Researcher: One helix leucine of the Lactobacillaceae toxin RelE meets a whole cluster of greasy side chains from our starting antibody Fv.

The target is: MFDQRTAIALLGLINILENSSSLQDINALMIYNLHKLLGTKKGLYALDIGGRSSSYRLIVRPLDDNEDPTIDSENNLICFYKSIDVIRIEEVSKHYE

The starting design is: VH: QVQLQQSGAEVKKPGESLKISCEASGYNLKKLYIGWVRQMPGKGLEWMGIIYVYRGRTRYSPPFQGQVTITADRSITTAYLEWSSLKASDTAMYYCARANRIVDRYPFDPWGQGTLVTVSS VL: DIQMTQSPDSLAVSLGERATINCESSQTLFDSLLQLNALAWYQQKPGQPPKLLISWALLRESGVPDRFSGSGSGTSFTLTISSLQAEDVAVYYCQQFLSLPLTFGQGTRLEIK

Co-folded model of the target and the binder:
Amino acid sequence: MFDQRTAIALLGLINILENSSSLQDINALMIYNLHKLLGTKKGLYALDIGGRSSSYRLIVRPLDDNEDPTIDSENNLICFYKSIDVIRIEEVSKHYE
Amino acid sequence: QVQLQQSGAEVKKPGESLKISCEASGYNLKKLYIGWVRQMPGKGLEWMGIIYVYRGRTRYSPPFQGQVTITADRSITTAYLEWSSLKASDTAMYYCARANRIVDRYPFDPWGQGTLVTVSS
Amino acid sequence: DIQMTQSPDSLAVSLGERATINCESSQTLFDSLLQLNALAWYQQKPGQPPKLLISWALLRESGVPDRFSGSGSGTSFTLTISSLQAEDVAVYYCQQFLSLPLTFGQGTRLEIK
């Protein structure tokens, strides 16, 4: 269950996502720690919510212009992030490391 | 500086066609939804439908399905609301309002200034 | 469809006093994906378009005075104006944005007593 602090942090992140031009704008904001997920979550990316005290992440899926899932096939993360201006929110999850 | 500018007030007769516009500026086109809301004189707000401007994909509220047409011209970031044959009961204020694609949820901000449509014989 | 019912239909409150407007939905507005309630509050002053005050039941939008606050969850929500000002005379609407069709409450007219 979210506390108020986590809810406010999530809404702040959603607002930034709404006003960004691409995922690279988000990647430039170190506090969100945008990063690629591996294994069973291949093709998904995570953004930290509320820093270390929250331990929650926003899980997103990059989409192409046809609203289909897309991946970094060129293994060039900066160029990939610059190409992504639409994402789908998949879940809010707790860190389980 | 995000703005929605609507076309001017219209005075029409029953049976005439009409197309009103809502021009958006300051938005990323691929994140732009425009919703249309009707407010009949002295009444509350009614959601009519929404369009994803970039692809022209529309969703209508059931009472308005088949009664109006929502379209867009993405080259000028403009949404339209169109009647093929106006009725006196179409007399109302019509607002457009923006929603953002990222969360696929539709709180509306900002709203256009409104277009008053008066249909009388 | 999710029906939205506001109470009261109209309200008169003295300057500087607290105003409370309630909104009830026919179904829960809790978005399990985002774990937030998909409810908005709008203010419509005479002759003006609606203005978004509160999103996600509790988030005060930029430029909205801090005397406005939203609360509630599930099916029951409240807009509170802690110290009423003259410029707060308006009709207030709640709106669910959990699912289509989007629906508004019938509105609550707020006046100075």

Numbering is sequential along each chain. HC and LC mark the antibody's heavy and light chains, and unprefixed residues are the target's. How does the antibody sit?

Modeller: These structures and outcomes all come from computation, so they are plausible but untested. That leucine is L11, covered by LC L36, W56 and L59. CDR-H3 lies against L17, E18, I87 and I89, while basic HC residues reach the acidic loop residues D65, E67 and D85.

Researcher: What do HC R55Y, HC R57N and LC W56L do together?

Modeller: They are expected to reduce affinity sharply. In CDR-H2, HC R55 hydrogen-bonds to the backbone of D65 and N66, and HC R57 forms a salt bridge with E67. Both charges go, and the side chain over L11 shrinks. No reliable pose emerges, so I cannot separate the effects.

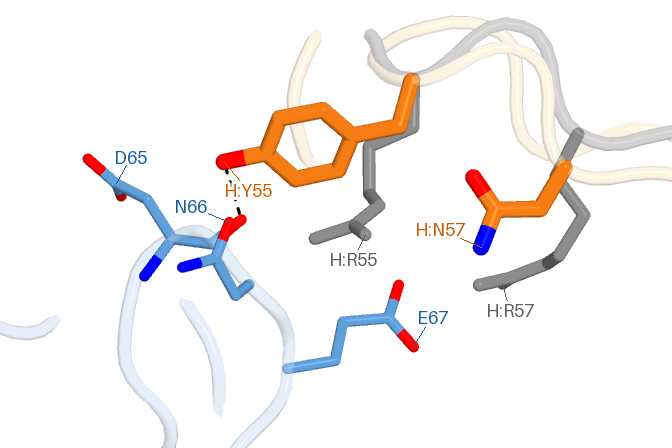
HC R55Y and R57N beside D65, N66 and E67, with old side chains gray, new ones orange and target residues blue. Dashes in these pictures mark polar contacts in a single prediction; the text counts only contacts that most of the models share.

Researcher: And HC D104R, in CDR-H3?

Modeller: Expected affinity is about unchanged. Neither side chain steadily touches the target, although HC Y52 gains contact with E67. The starting design remains the running best.

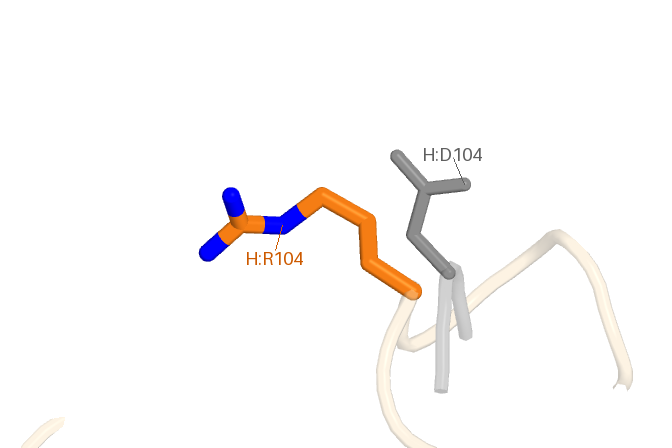
HC D104R, with no target residue near enough to draw.

Researcher: What about LC Q35G, in CDR-L1?

Modeller: That should also leave affinity much the same. The glutamine rests against F2 and glycine only grazes it, so this contact seems to matter little here. The glutamine stays.

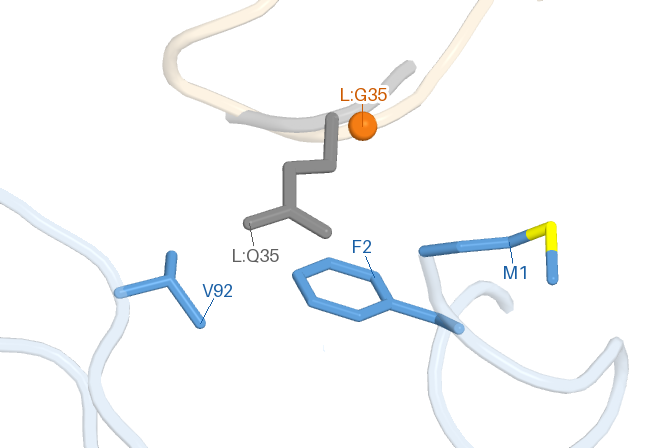
LC Q35G near M1, F2 and V92.

Researcher: Suppose we combine HC R101Y, LC L36M and LC L59D.

Modeller: Affinity is expected to fall. HC R101 pairs with E67, LC L36 lies against A7, L10 and L11, and LC L59 also covers L11. Losing a salt bridge or putting a carboxylate beside leucine could each hurt, but the variant's placement is too uncertain to say.

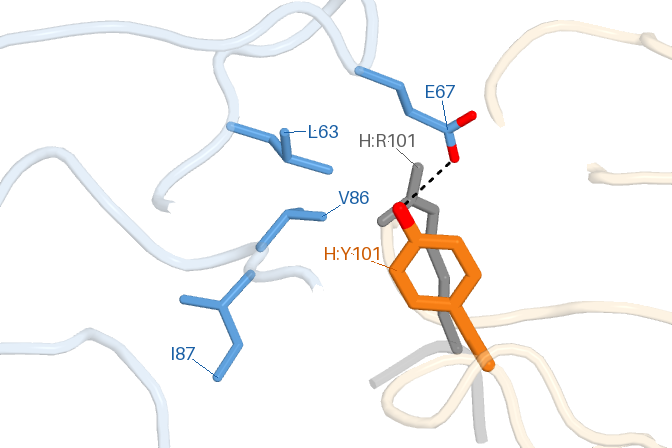
HC R101Y near L63, E67, V86 and I87.

Researcher: How about LC W56F with LC L59W?

Modeller: The pair is expected to reduce affinity. Both CDR-L2 residues originally touch L11, and the variant has no dependable pose. The replacements are still hydrophobic, so shape probably matters too.

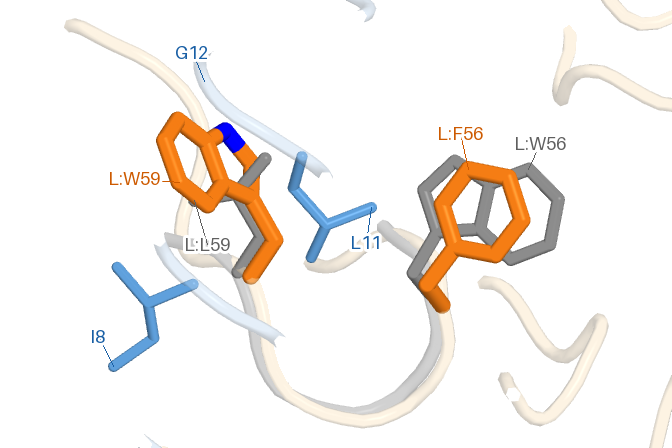
LC W56F and L59W near I8, L11 and G12.

Researcher: And HC K30L with LC L33V?

Modeller: Reduced affinity is expected. HC K30, in CDR-H1, bridges D65 and D85, which leucine cannot do, and LC L33 leans on E91. The new contacts cannot be trusted, leaving either substitution a possible cause.

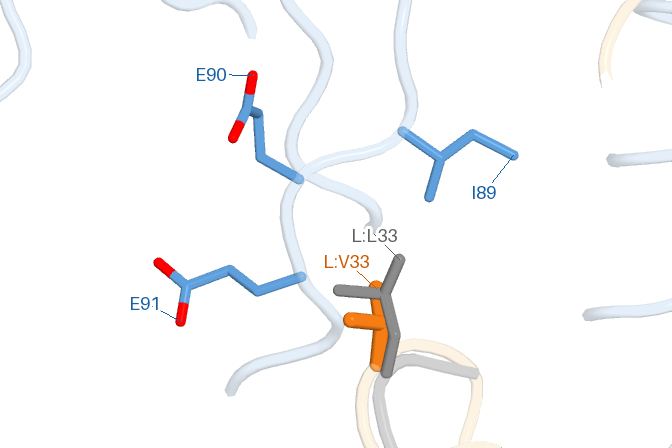
LC L33V beside I89, E90 and E91.

Researcher: What happens with HC R57K and LC L33K?

Modeller: They are expected to enhance affinity, and both enter the running best. HC K57 gives up the arginine's salt bridge to E67. LC K33 trades contact with E91 for packing against E90, a hydrogen bond to the I89 backbone and a backbone-to-backbone bond with V92. Lysine plausibly suits this acidic strand, though neither substitution is tested alone.

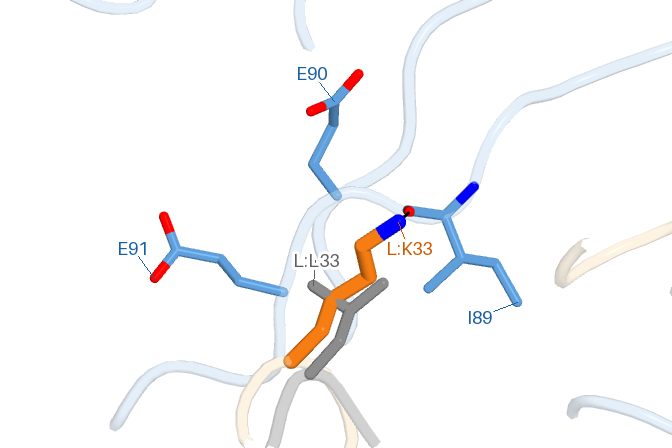
LC L33K against I89, E90 and E91.

Researcher: From there, HC R55T with LC K33W?

Modeller: A steep drop in affinity is expected. HC R55 bonds to the D65 backbone, which the short threonine may not reach, and tryptophan replaces the lysine that grips the strand. No convincing pose remains to show which matters.

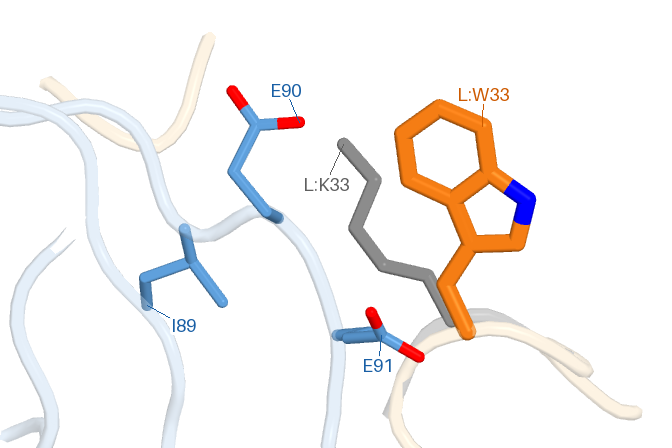
LC K33W near I89, E90 and E91.

Researcher: What of HC R98K, HC I102M and LC D31Y?

Modeller: This variant is expected to enhance affinity and becomes the running best. HC K98 keeps the arginine's salt bridge with E18, and LC position 31 makes no lasting contact either way. HC I102 touches L17, E18 and I89, whereas methionine touches L17, V86 and I87 and bonds to E18 through its backbone. Its flexibility may help it fit between helix and strand, but the credit belongs to the set.

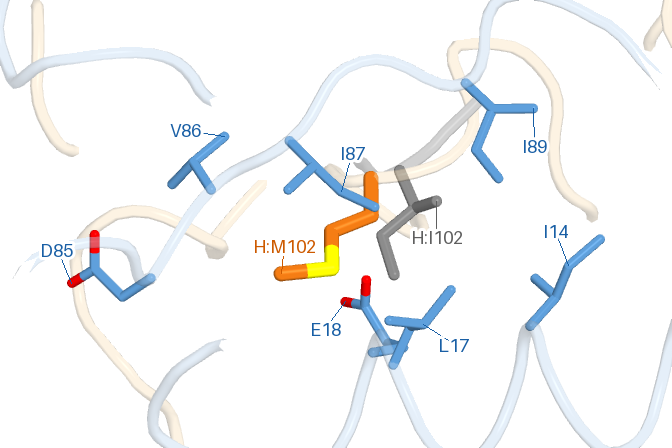
HC I102M among L17, E18, V86, I87 and I89.

Researcher: Now take HC K98R, LC L34K and LC L36I.

Modeller: Together they are expected to reduce affinity. LC L34 covers L10 and I14, while the lysine finds no stable partner. LC I36 leaves F2, L10 and L11 and only brushes I89 and V92. The antibody shifts, losing the salt bridge from HC position 98 to E18 and the hydrogen bonds of LC K33. New HC contacts apparently do not compensate.

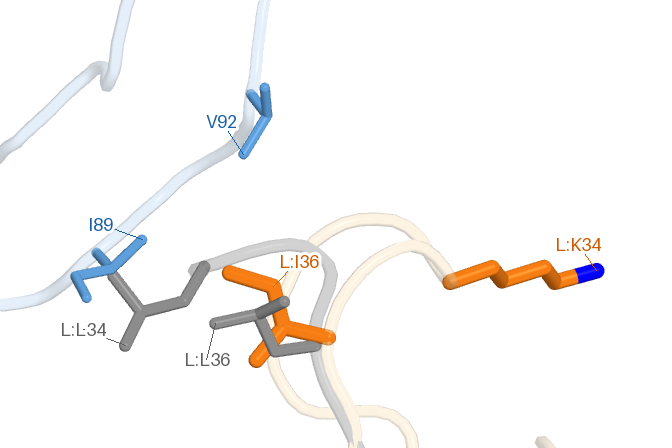
LC L34K and L36I with I89 and V92, the old binder overlaid on the new pose.

Researcher: And LC K33W alone?

Modeller: It is expected to reduce affinity greatly, so it could account for the earlier loss without HC R55T. The lysine engages I89, E90 and V92, while tryptophan yields no trustworthy pose. A bulky, neutral ring probably fits this acidic strand poorly.

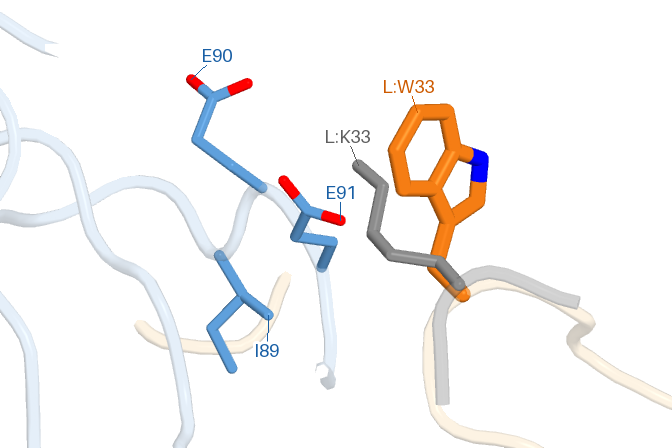
LC K33W beside I89, E90 and E91.

Researcher: What about LC L36K?

Modeller: Here a large loss of affinity is expected. The leucine nestles among F2, L10 and L11, and with lysine the complex cannot be placed confidently. Burying a charge among those nonpolar side chains is likely costly.

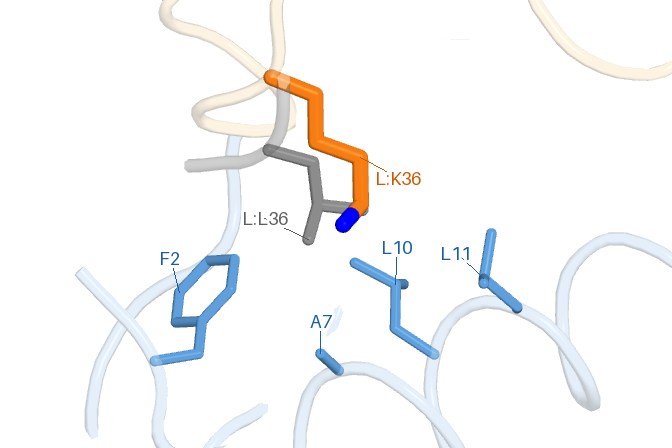
LC L36K among F2, A7, L10 and L11.

Researcher: And HC V103T, in CDR-H3?

Modeller: It is expected to enhance affinity and joins the running best. Valine touches I14 and I89, while the similarly sized threonine keeps only I14, and neighbouring HC M102 gains packing against E18. The loop may settle differently, but the contacts do not clearly explain the gain.

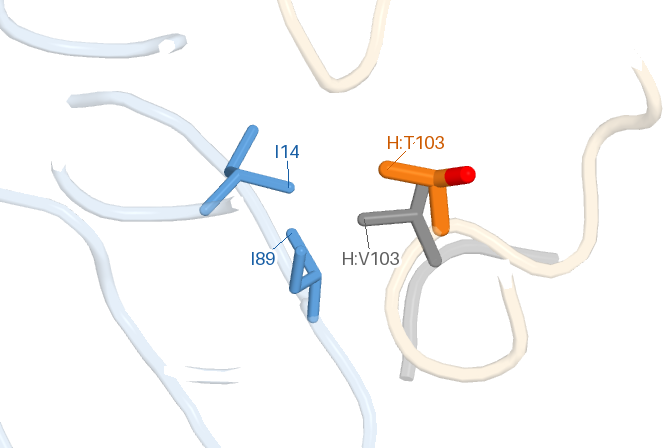
HC V103T near I14 and I89.

Researcher: How does HC D104R fare in this background?

Modeller: Now it is expected to reduce affinity sharply. The aspartate has no steady contact, while arginine reaches L63 and V86 and pairs with E67, but comes near the positively charged R88. The pose moves, HC K30 loses its salt bridge to D85, and HC K31 loses its bonds to the L17 and D85 backbones. Arginine seems tolerable while it stays clear of the target, and disruptive once it reaches it.

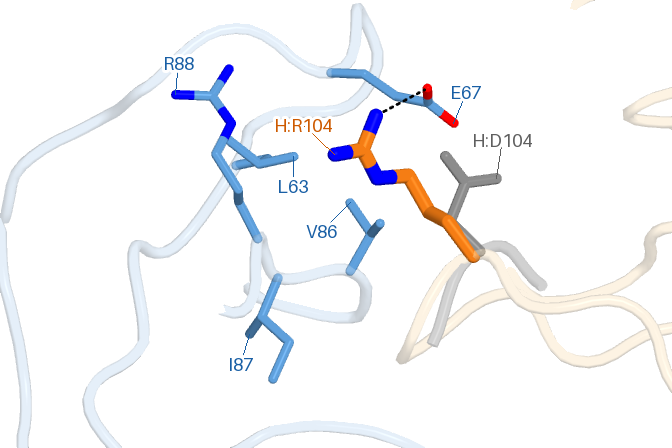
HC D104R near L63, E67, V86 and R88, the old binder overlaid on the new pose.

Researcher: And HC D104R with LC Q35I?

Modeller: Much weaker affinity is expected. The arginine lies against R88, where repulsion is likely. Isoleucine keeps the contact with F2 but loses the glutamine's bond to the V92 backbone. Elsewhere, HC K31 loses its bond to D85, and HC R101 its bond to E18.

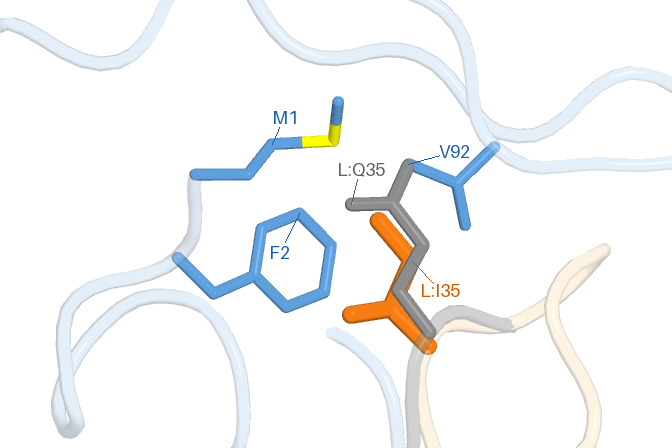
LC Q35I near M1, F2 and V92.

Researcher: What if HC F108L accompanies those two?

Modeller: The trio is also expected to reduce affinity greatly. HC position 108 has no steady contact either way, and LC I35 hardly reaches F2. HC R104 meets E67 and V86 in a shifted pose that breaks the salt bridges from HC K30 to D85 and HC K98 to E18. Displaced contacts may therefore matter more than repulsion from R88 alone.

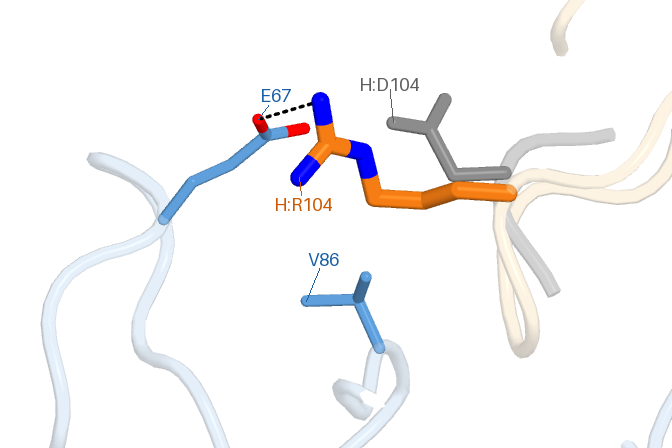
HC D104R near E67 and V86, the old binder overlaid on the new pose.

Researcher: And HC Y52N with HC D104R?

Modeller: Affinity is expected to fall steeply. HC Y52 lies against E67 and hydrogen-bonds to it, while the shorter asparagine scarcely reaches. HC R104 again sits near R88, and HC K31 loses its bond to D85. Since the arginine suffices for a large predicted loss, the tyrosine's contribution is unclear.

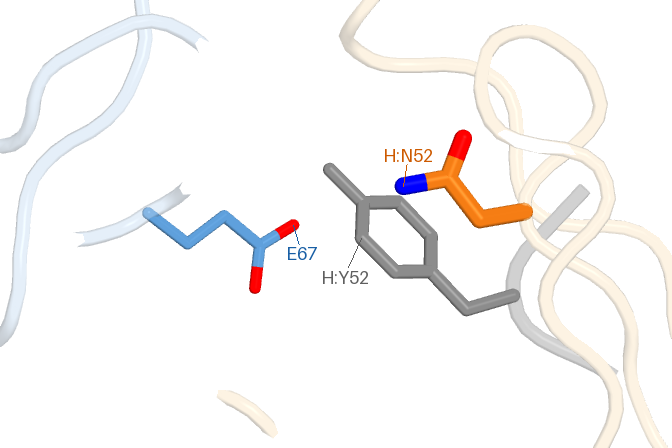
HC Y52N beside E67.

Researcher: Which design comes out best overall?

Modeller: The one carrying HC R57K, R98K, I102M and V103T with LC D31Y and L33K. Its predicted affinity is far higher than the starting design's, with moderate confidence in the interface.

Its sequence is: VH: QVQLQQSGAEVKKPGESLKISCEASGYNLKKLYIGWVRQMPGKGLEWMGIIYVYRGKTRYSPPFQGQVTITADRSITTAYLEWSSLKASDTAMYYCAKANRMTDRYPFDPWGQGTLVTVSS VL: DIQMTQSPDSLAVSLGERATINCESSQTLFYSKLQLNALAWYQQKPGQPPKLLISWALLRESGVPDRFSGSGSGTSFTLTISSLQAEDVAVYYCQQFLSLPLTFGQGTRLEIK

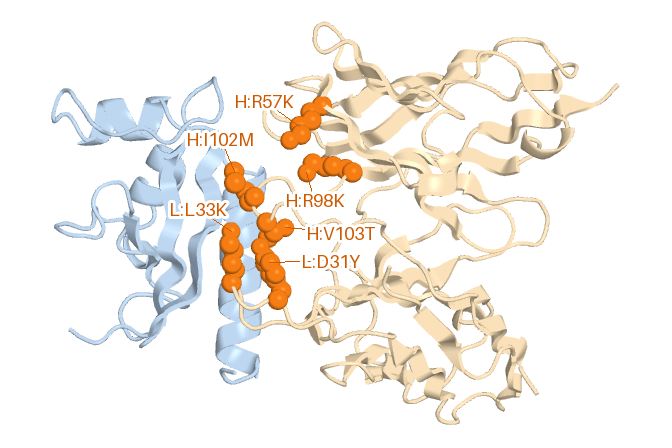
The final complex, target pale blue and binder pale orange, with side chains that differ from the start as orange spheres.

Researcher: So what does this target want from a binder?

Modeller: The predictions favor nonpolar cover for the helix face at L10, L11 and I14, using leucines at LC 34, 36 and 59 and tryptophan at LC 56. They favor lysine at LC 33 along the I89 to V92 strand, methionine at HC 102 against L17, V86 and I87, and a small threonine at HC 103.

The acidic residues take basic partners: HC K30 for D65 and D85, HC K98 for E18 and HC R101 for E67, with HC K31 bonding to backbone nearby. Many of these preferences rest on contacts or combined substitutions.

The clearest things to avoid are lysine at LC 36, tryptophan at LC 33 and, in the improved design, arginine at HC 104, where even a new salt bridge comes with lost contacts around D85.